Nanobody variants against a polymerase beta nucleotidyltransferase domain-containing protein

A lysine on one of the target's helices stood where the nanobody's CDR1 and CDR3 loops met, offering both a hydrocarbon stem for packing and a charged tip. The target was a polymerase beta nucleotidyltransferase domain-containing protein. Nothing here was measured: all structures and binding outcomes were computed predictions.

Target sequence: MKMTQEKILHYLKELKPELEAKGIADIALFGSYATQKENLYSDIDIAIRKKEDFLDKYSAYDYFNLISNLKTKLLKELHRSSDVFDLDSHSSFKQQIEKELIYV

Starting binder sequence: QVQLQESGGGLVQAGGSLRLSCAASGRTFSLYAMGWYRQAPGKEREFVATITLDGNTYYADSVKGRFTISRDNAKNTVYLQMNSLKPEDTAVYYCAADSFPINGGFLTAPEGYDYWGQGTQVTVSS

The two are predicted to dock like this:
Amino acid sequence: MKMTQEKILHYLKELKPELEAKGIADIALFGSYATQKENLYSDIDIAIRKKEDFLDKYSAYDYFNLISNLKTKLLKELHRSSDVFDLDSHSSFKQQIEKELIYV
Amino acid sequence: QVQLQESGGGLVQAGGSLRLSCAASGRTFSLYAMGWYRQAPGKEREFVATITLDGNTYYADSVKGRFTISRDNAKNTVYLQMNSLKPEDTAVYYCAADSFPINGGFLTAPEGYDYWGQGTQVTVSS
Repeated sequence: MKMTQEKILHYLKELKPELEAKGIADIALFGSYATQKENLYSDIDIAIRKKEDFLDKYSAYDYFNLISNLKTKLLKELHRSSDVFDLDSHSSFKQQIEKELIYV
Repeated sequence: QVQLQESGGGLVQAGGSLRLSCAASGRTFSLYAMGWYRQAPGKEREFVATITLDGNTYYADSVKGRFTISRDNAKNTVYLQMNSLKPEDTAVYYCAADSFPINGGFLTAPEGYDYWGQGTQVTVSS
């Protein structure tokens, strides 16, 4: 199955309500699939942002499990490994990817 | 989008057995936590049993030792085997799913489940 940006964005849109119910505010695609420079071995690069009250309701362990579940769903449904970037981080990498983010 | 459909309810004499089934239509069923709840007339919906995505099970004290929850991920189905039924078990039984579980543990609050079936009636006569 050829993986495309459109297929990935469609699936992320399907997941969005479930992730929002678990405290995620924003979900975006970045990396090679967002810039359409992907090859057969490209990972899916996902960026997420927590809601402001996430840590009032959930632990850091819960957040790790959310990321793990998301990565497993992407692997099972889209047959691609993935990386998840935390948009709440204070990393300079966030600035590097900001213009290529495709929010769903 | 997860749709859940219960089946297997009916009328049974006290001491008897029934097996309830819940067919799920959602994607990645193997990653759901699944549960059974019941509601008797005039009462609040109460927890019966839950099974995690790893297959760990938890039961309400009132059914422990008599009921068994299980899952078949190949068939997108969860089951509730109910043995040694009592008139107090009479209720509408609901299947529930948490399609994105983030704790690996025990879920007893109905608010933790984002999808629900329409229910199947179980009536236990004395």

Residues are numbered sequentially along each chain, not by an antibody scheme, and substitutions always belong to the binder. The lysine, target Lys73, was contacted by binder Thr28 and Leu31 in CDR1 and Ser99 and Phe100 in CDR3. Each variant was built from, and compared with, the best design so far, called the incumbent.

Variant 1. Under Leu31Glu, the interface was predicted to become far weaker. In CDR1, Leu31 had rested against target Thr72 and Lys73, and the variant could not be placed reliably. Although glutamate might seem a natural partner for lysine, this spot probably needed a nonpolar group against the lysine's stem. The starting design remained the incumbent.

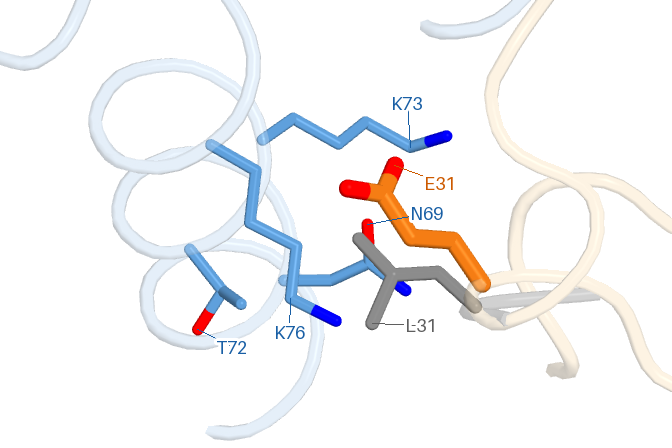
Leu31Glu is laid onto the earlier pose near target Thr72, Lys73 and Lys76, with the old side chain gray, the new one orange and target residues blue. Dashes in these pictures mark polar contacts in a single prediction; some don't hold up in repeat predictions, and the text doesn't count them.

Variant 2. With Phe100Tyr + Gly112Thr, the nanobody was expected to bind far more loosely. In CDR3, Phe100 had nestled among target Leu19, Lys22, Leu66, Asn69, Leu70 and Lys73, while binder Gly112 only grazed target Lys22. No dependable pose emerged. Burying a hydroxyl among leucines may have been costly, but the threonine could also have contributed.

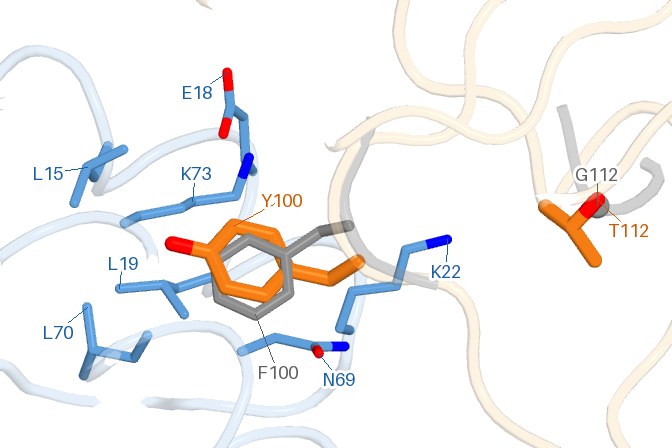
Phe100Tyr + Gly112Thr is shown with target Leu19, Lys22, Leu70 and Lys73.

Variant 3. Phe100Pro + Asn103Asp greatly weakened predicted binding and left the docking uncertain. Proline restricts the backbone and probably could not reach the target leucines as phenylalanine had. Further along CDR3, Asn103 had brushed target Asp62, so aspartate may have added charge repulsion. The two effects could not be separated.

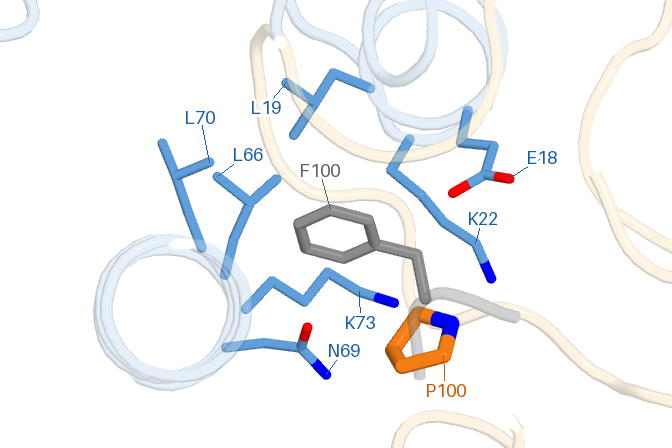
Phe100Pro is laid onto the earlier pose among target Leu19, Leu66, Leu70 and Lys73.

Variant 4. Under Arg27Gly + Asp98Gly, the modelled interface became far weaker. Binder Arg27 in CDR1 had formed a salt bridge with target Glu77, and binder Asp98 in CDR3 another with target Lys22. No convincing complex remained. Glycine erased both charges and may also have made the loops too flexible.

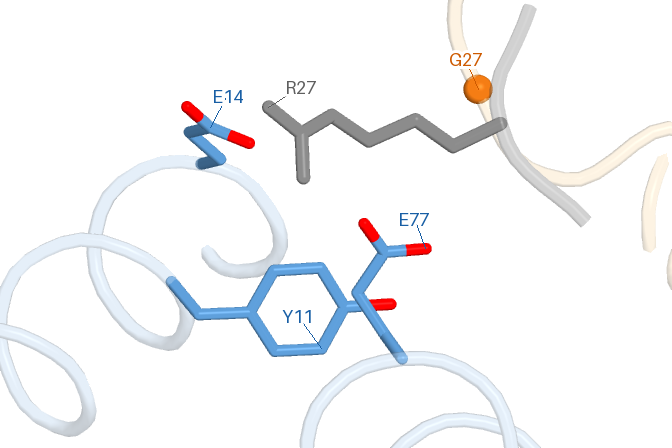
Arg27Gly is overlaid on the earlier pose beside target Tyr11, Glu14 and Glu77.

Variant 5. As for Ser99His, the binder was predicted to hold the target far more loosely. This CDR3 serine had hydrogen-bonded to target Glu18 and made a backbone hydrogen bond with target Lys73. The variant found no reliable placement, perhaps because an imidazole ring needed more room than the position offered.

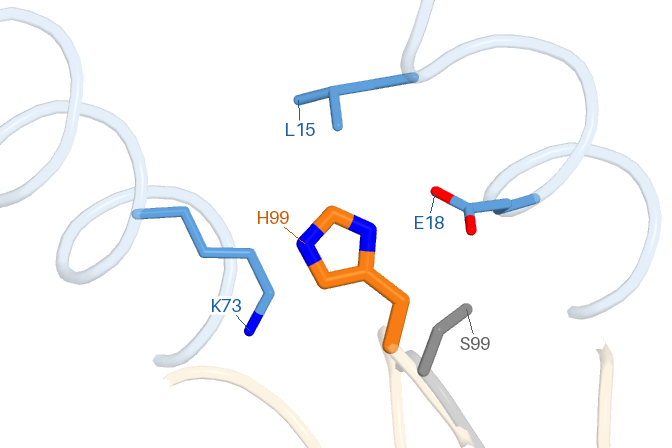
Ser99His appears with target Leu15, Glu18 and Lys73.

Variant 6. Phe100Leu sharply weakened computed binding, and no trustworthy pose was found. This substitution isolated the phenylalanine that had lain against target Leu19, Leu66 and Leu70. Since leucine is also hydrophobic, greasiness alone seemed insufficient, and the ring's size and flat shape probably mattered.

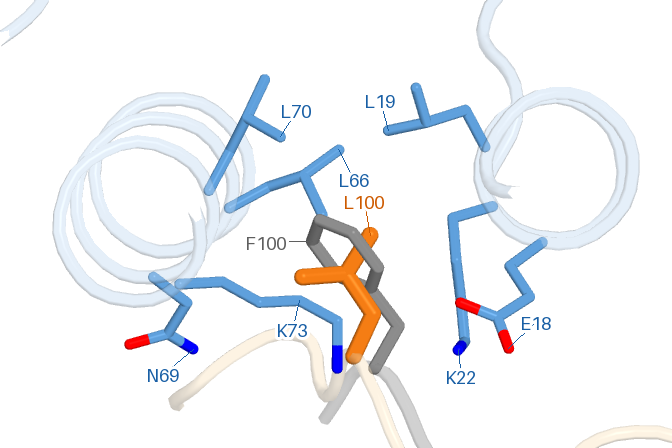
Phe100Leu is shown among target Leu19, Lys22, Leu66 and Leu70.

Variant 7. Under Phe100His + Tyr115Arg, the interface was expected to become much weaker. Histidine brought a smaller, more polar ring to the target's leucine-lined patch, while arginine replaced a CDR3 tyrosine that had lightly touched target Glu18. The pose was unresolved, and any attraction between arginine and that glutamate apparently fell short of compensating.

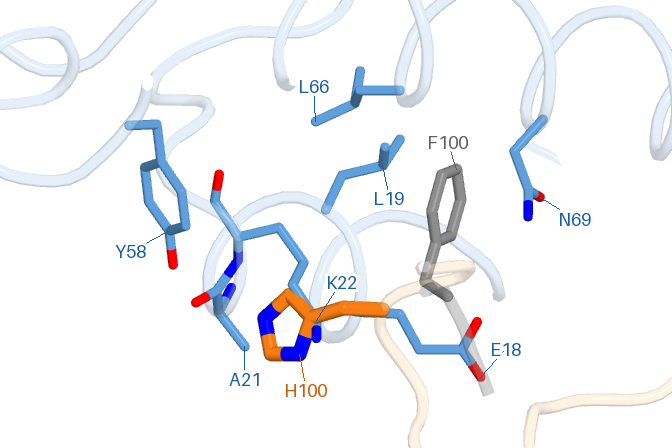
Phe100His is laid onto the earlier pose near target Leu19, Lys22, Leu66 and Asn69.

Variant 8. With Arg27Gly + Asp98Leu, predicted binding was far looser. The side chains that had paired with target Glu77 and Lys22 were again removed, and the binder had no settled position. Leucine served no better than glycine in rescuing the pair, which suggested that charge mattered, although losing binder Arg27 alone might explain both results.

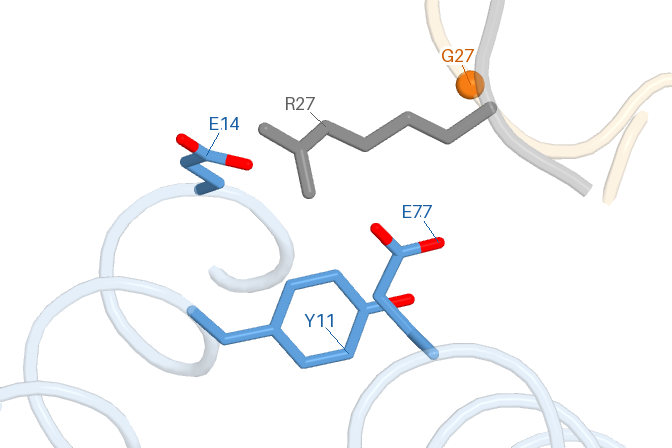
Arg27Gly is superimposed on the earlier pose with target Tyr11, Glu14 and Glu77.

Variant 9. Pro101Leu greatly weakened modelled binding, leaving no credible pose. This CDR3 proline had only skimmed target Asn69, so its contacts did not explain the loss. Its ring may instead have shaped the backbone between binder Phe100 and Ile102, both of which packed against the target.

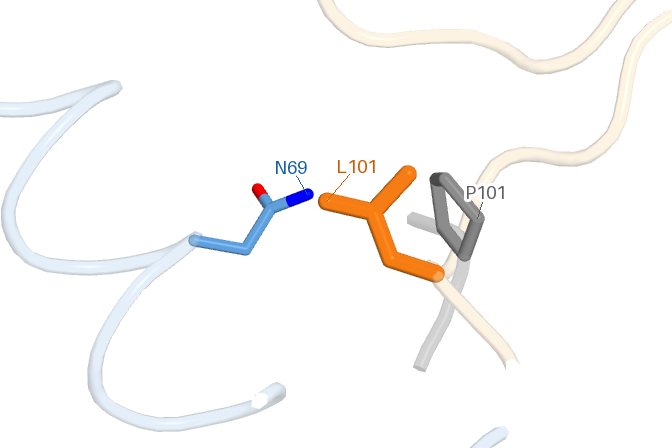
Pro101Leu is laid onto the earlier pose next to target Asn69.

Variant 10. Under Ser99Gly, the interface was predicted to become stronger. Glycine gave up serine's hydrogen bonds and only brushed target Glu18, Asn69 and Lys73, but the CDR1 contacts rearranged. Binder Arg27 gained packing on target Tyr11, binder Thr28 moved its hydrogen bond from target Lys73 to Glu77, and binder Leu31 exchanged target Thr72 for Lys76. Binder Ser30 lost its hydrogen bond to target Lys76. Taken with the histidine result, this suggested a tight spot where removing the side chain let the loops settle better. The variant became the incumbent.

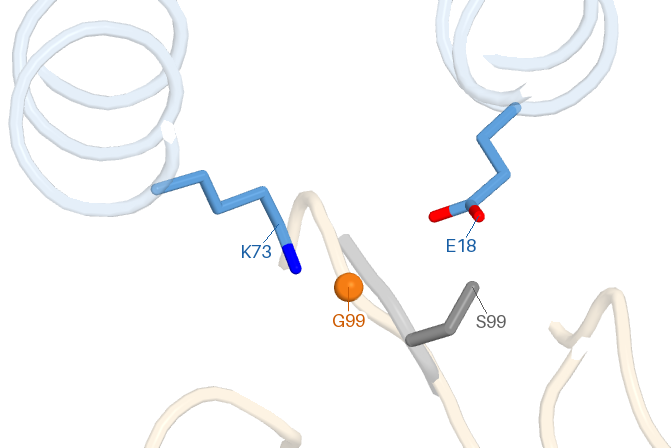
Ser99Gly is shown with target Glu18 and Lys73.

Variant 11. With Pro101Gly, the nanobody was expected to bind far more loosely than the new incumbent. The proline had made only glancing contact with target Lys22 and Asn69, yet without it the docking was unreliable. Both a larger and a smaller residue had now fared badly here, supporting the inference that backbone restraint was proline's contribution.

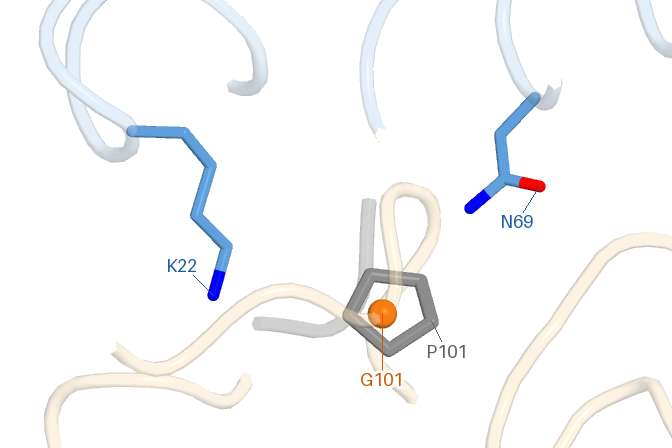
Pro101Gly appears beside target Lys22 and Asn69.

Variant 12. Arg27His + Phe100Trp severely weakened predicted binding. In the incumbent, binder Arg27 formed salt bridges with target Glu14 and Glu77. Binder Phe100 lay against target Leu15, Glu18, Leu19, Asn69, Leu70 and Lys73, with a backbone hydrogen bond to target Lys22. The variant gave no clear pose. The short, mostly neutral histidine may have lost the bridges, tryptophan may have overfilled the patch, or both.

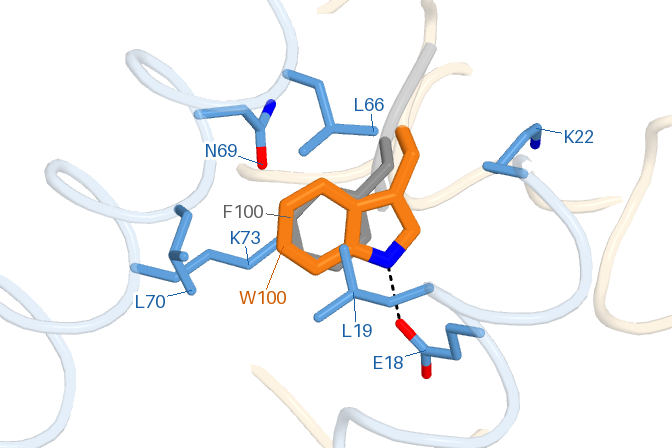
Phe100Trp is shown among target Leu19, Leu66, Leu70 and Lys73.

Variant 13. Under Arg27Lys + Tyr32Trp, the computed interface became far weaker, and the pose shifted. Lysine packed against target Glu77 but lacked arginine's salt bridges and its contact with target Tyr11. Also in CDR1, tryptophan replaced tyrosine's hydrogen bond to target Lys73 with a faint touch. Binder Leu31 regained target Thr72, but binder Thr28 and Asn103 lost their hydrogen bonds to target Glu77 and Asp62, respectively. Preserving charge and aromaticity was apparently not enough when the hydrogen-bonding groups changed.

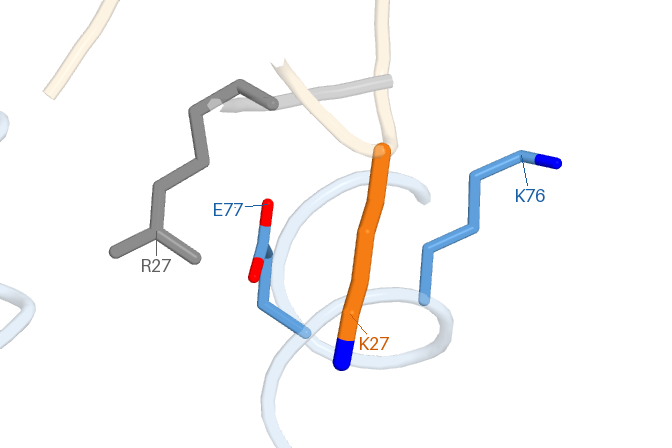
Arg27Lys is shown near target Lys76 and Glu77, with the old binder laid onto the new pose.

Variant 14. With Phe100Tyr + Gly104Arg, the binder was predicted to grip much more loosely, and its position was uncertain. Tyrosine again added a polar group to a ring surrounded by target leucines. In CDR3, Gly104 had scarcely met target Asp62, and arginine's bulk may have disturbed the loop despite its complementary charge. Either substitution could have been responsible.

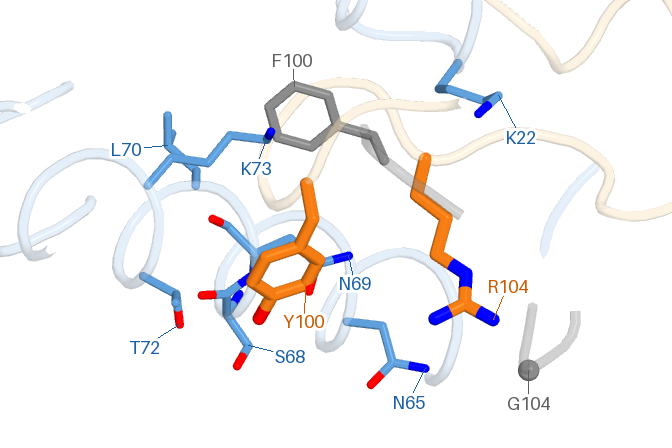
Phe100Tyr + Gly104Arg is laid onto the earlier pose near target Lys22, Asn65, Asn69 and Lys73.

Variant 15. Arg27Tyr weakened predicted binding. Arginine had packed against target Tyr11 and bridged to target Glu14 and Glu77, whereas tyrosine merely grazed the latter glutamate. Made alone, this substitution gave the clearest indication that this acidic part of the target preferred a long, positively charged partner.

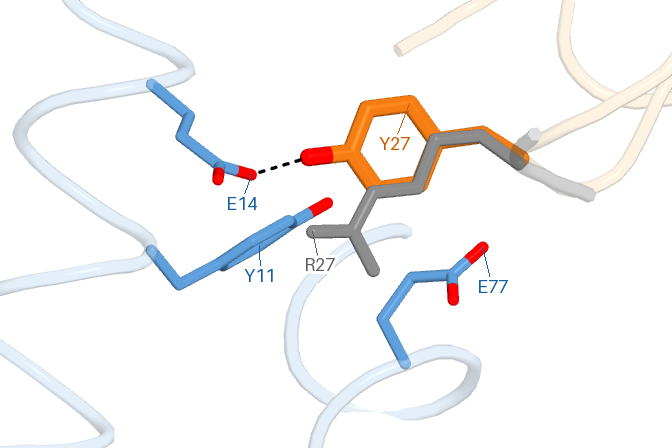
Arg27Tyr appears with target Tyr11, Glu14 and Glu77.

Variant 16. Under Phe100Leu, now alongside binder Gly99, the interface was again predicted to become far weaker. The ring's packing against target Leu15, Leu19 and Leu70 gave way to an ill-defined complex. The revised interface seemed to depend on phenylalanine's shape just as the starting one had.

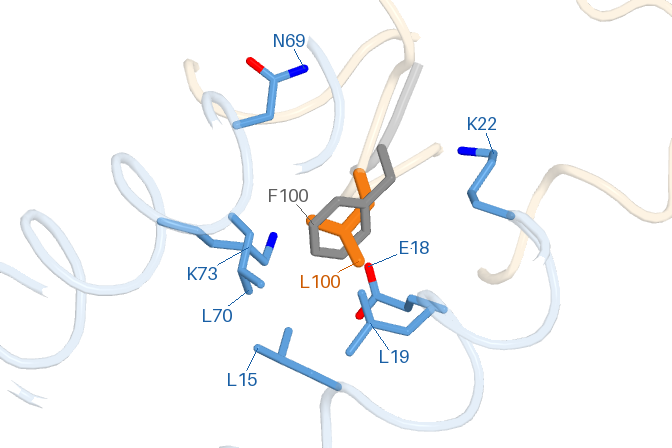
Phe100Leu is shown with target Leu15, Leu19, Leu70 and Lys73.

Variant 17. With Asn103Pro + Phe106Leu, the nanobody was expected to bind more tightly. Proline gave up a backbone hydrogen bond to target Asp62 and only lightly touched target Asp62 and Asn65. Binder Phe106, also in CDR3, had made no consistent contact, but leucine packed against target Lys22. The gain may have come from that packing, a stiffer loop, or both. The two substitutions were carried forward together in the new incumbent.

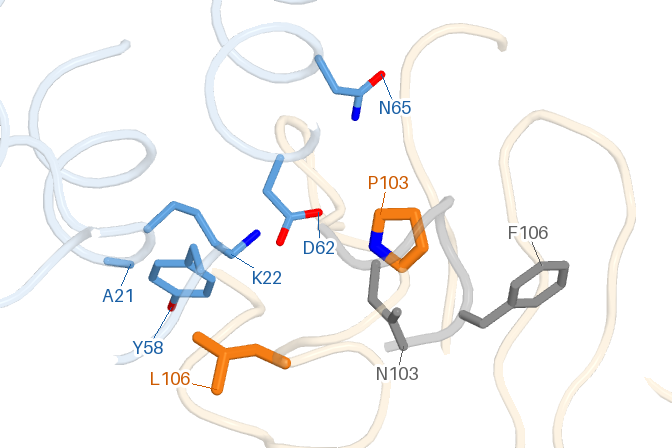
Asn103Pro + Phe106Leu is shown with target Lys22, Tyr58, Asp62 and Asn65.

Variant 18. Thr28Tyr + Tyr115His greatly weakened modelled binding. Binder Thr28 had held target Glu77 through side-chain and backbone hydrogen bonds, while binder Tyr115 had both packed against and hydrogen-bonded to target Glu18. No reliable arrangement was found. Tyrosine may have been too bulky for the first role, or histidine too short for the second.

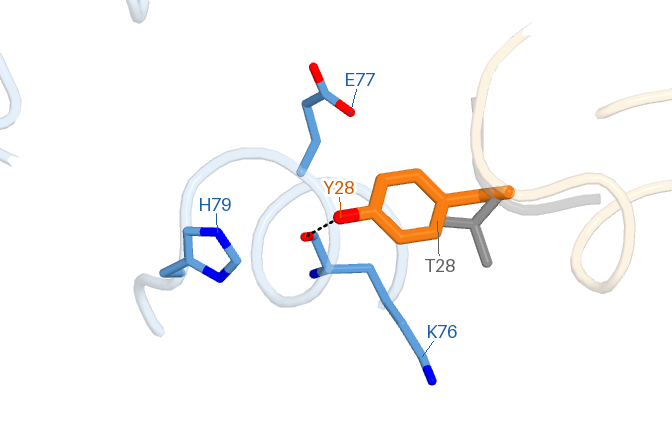
Thr28Tyr appears near target Lys76, Glu77 and His79.

Variant 19. Under Phe100Tyr + Pro103Arg, the predicted interface became far weaker, with no secure pose. Tyrosine's hydroxyl again probably suited the target leucines poorly. Binder Pro103 had only skimmed target Asp62 and Asn65, but replacing it could have relaxed the loop, so neither substitution could be singled out.

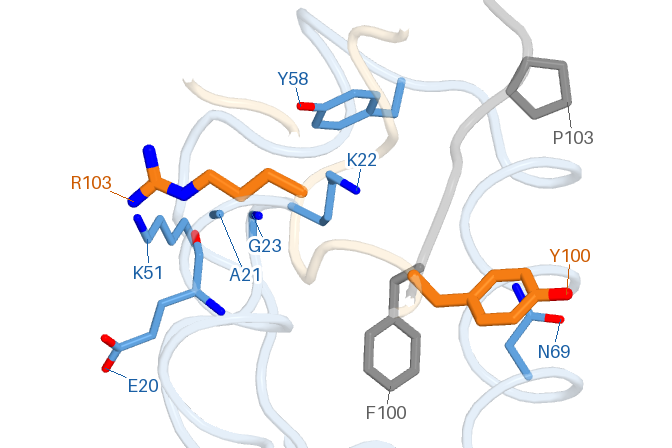
Phe100Tyr + Pro103Arg is laid onto the earlier pose near target Ala21, Lys22, Tyr58 and Asn69.

The best design overall was variant 17, carrying Ser99Gly + Asn103Pro + Phe106Leu. Its predicted binding was far better than that of the start, although the interface was modelled with only moderate confidence.

Final binder sequence: QVQLQESGGGLVQAGGSLRLSCAASGRTFSLYAMGWYRQAPGKEREFVATITLDGNTYYADSVKGRFTISRDNAKNTVYLQMNSLKPEDTAVYYCAADGFPIPGGLLTAPEGYDYWGQGTQVTVSS

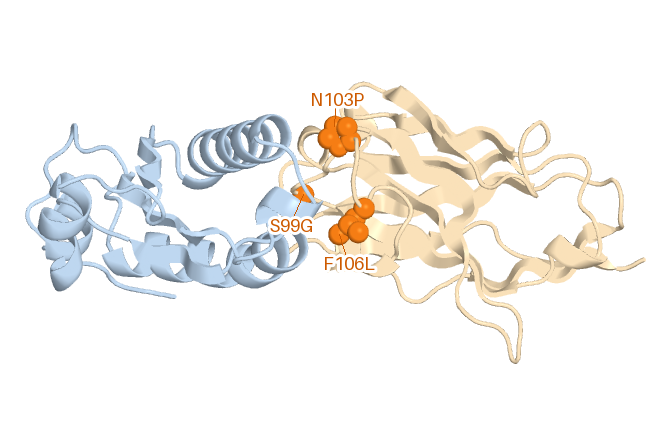
The whole final complex is shown with the target pale blue, the binder pale orange and the side chains that differ from the start as orange spheres.

For this target, the predictions favored phenylalanine at binder position 100, set against target Leu15, Leu19, Leu70 and Lys73. Leucine was a poor replacement, and proline and the other aromatics fared badly too, though only tested in pairs. Around the ring, the preferred CDR3 had glycine at 99, proline at 101, and proline at 103 together with leucine at 106. Binder Ile102, never varied, packed against target Lys22, Tyr58 and Asp62.

Beyond this core, the predictions favored arginine at binder position 27 for target Glu14 and Glu77, and nonpolar leucine at 31 against target Thr72, Lys73 and Lys76. Paired substitutions gave more tentative support for keeping the polar contacts of binder Thr28, Tyr32, Asp98 and Tyr115 with target Glu77, Lys73, Lys22 and Glu18, respectively. In the binder, the models argued against a negative charge at 31, bulk at 99, and replacing Arg27, Phe100 or Pro101.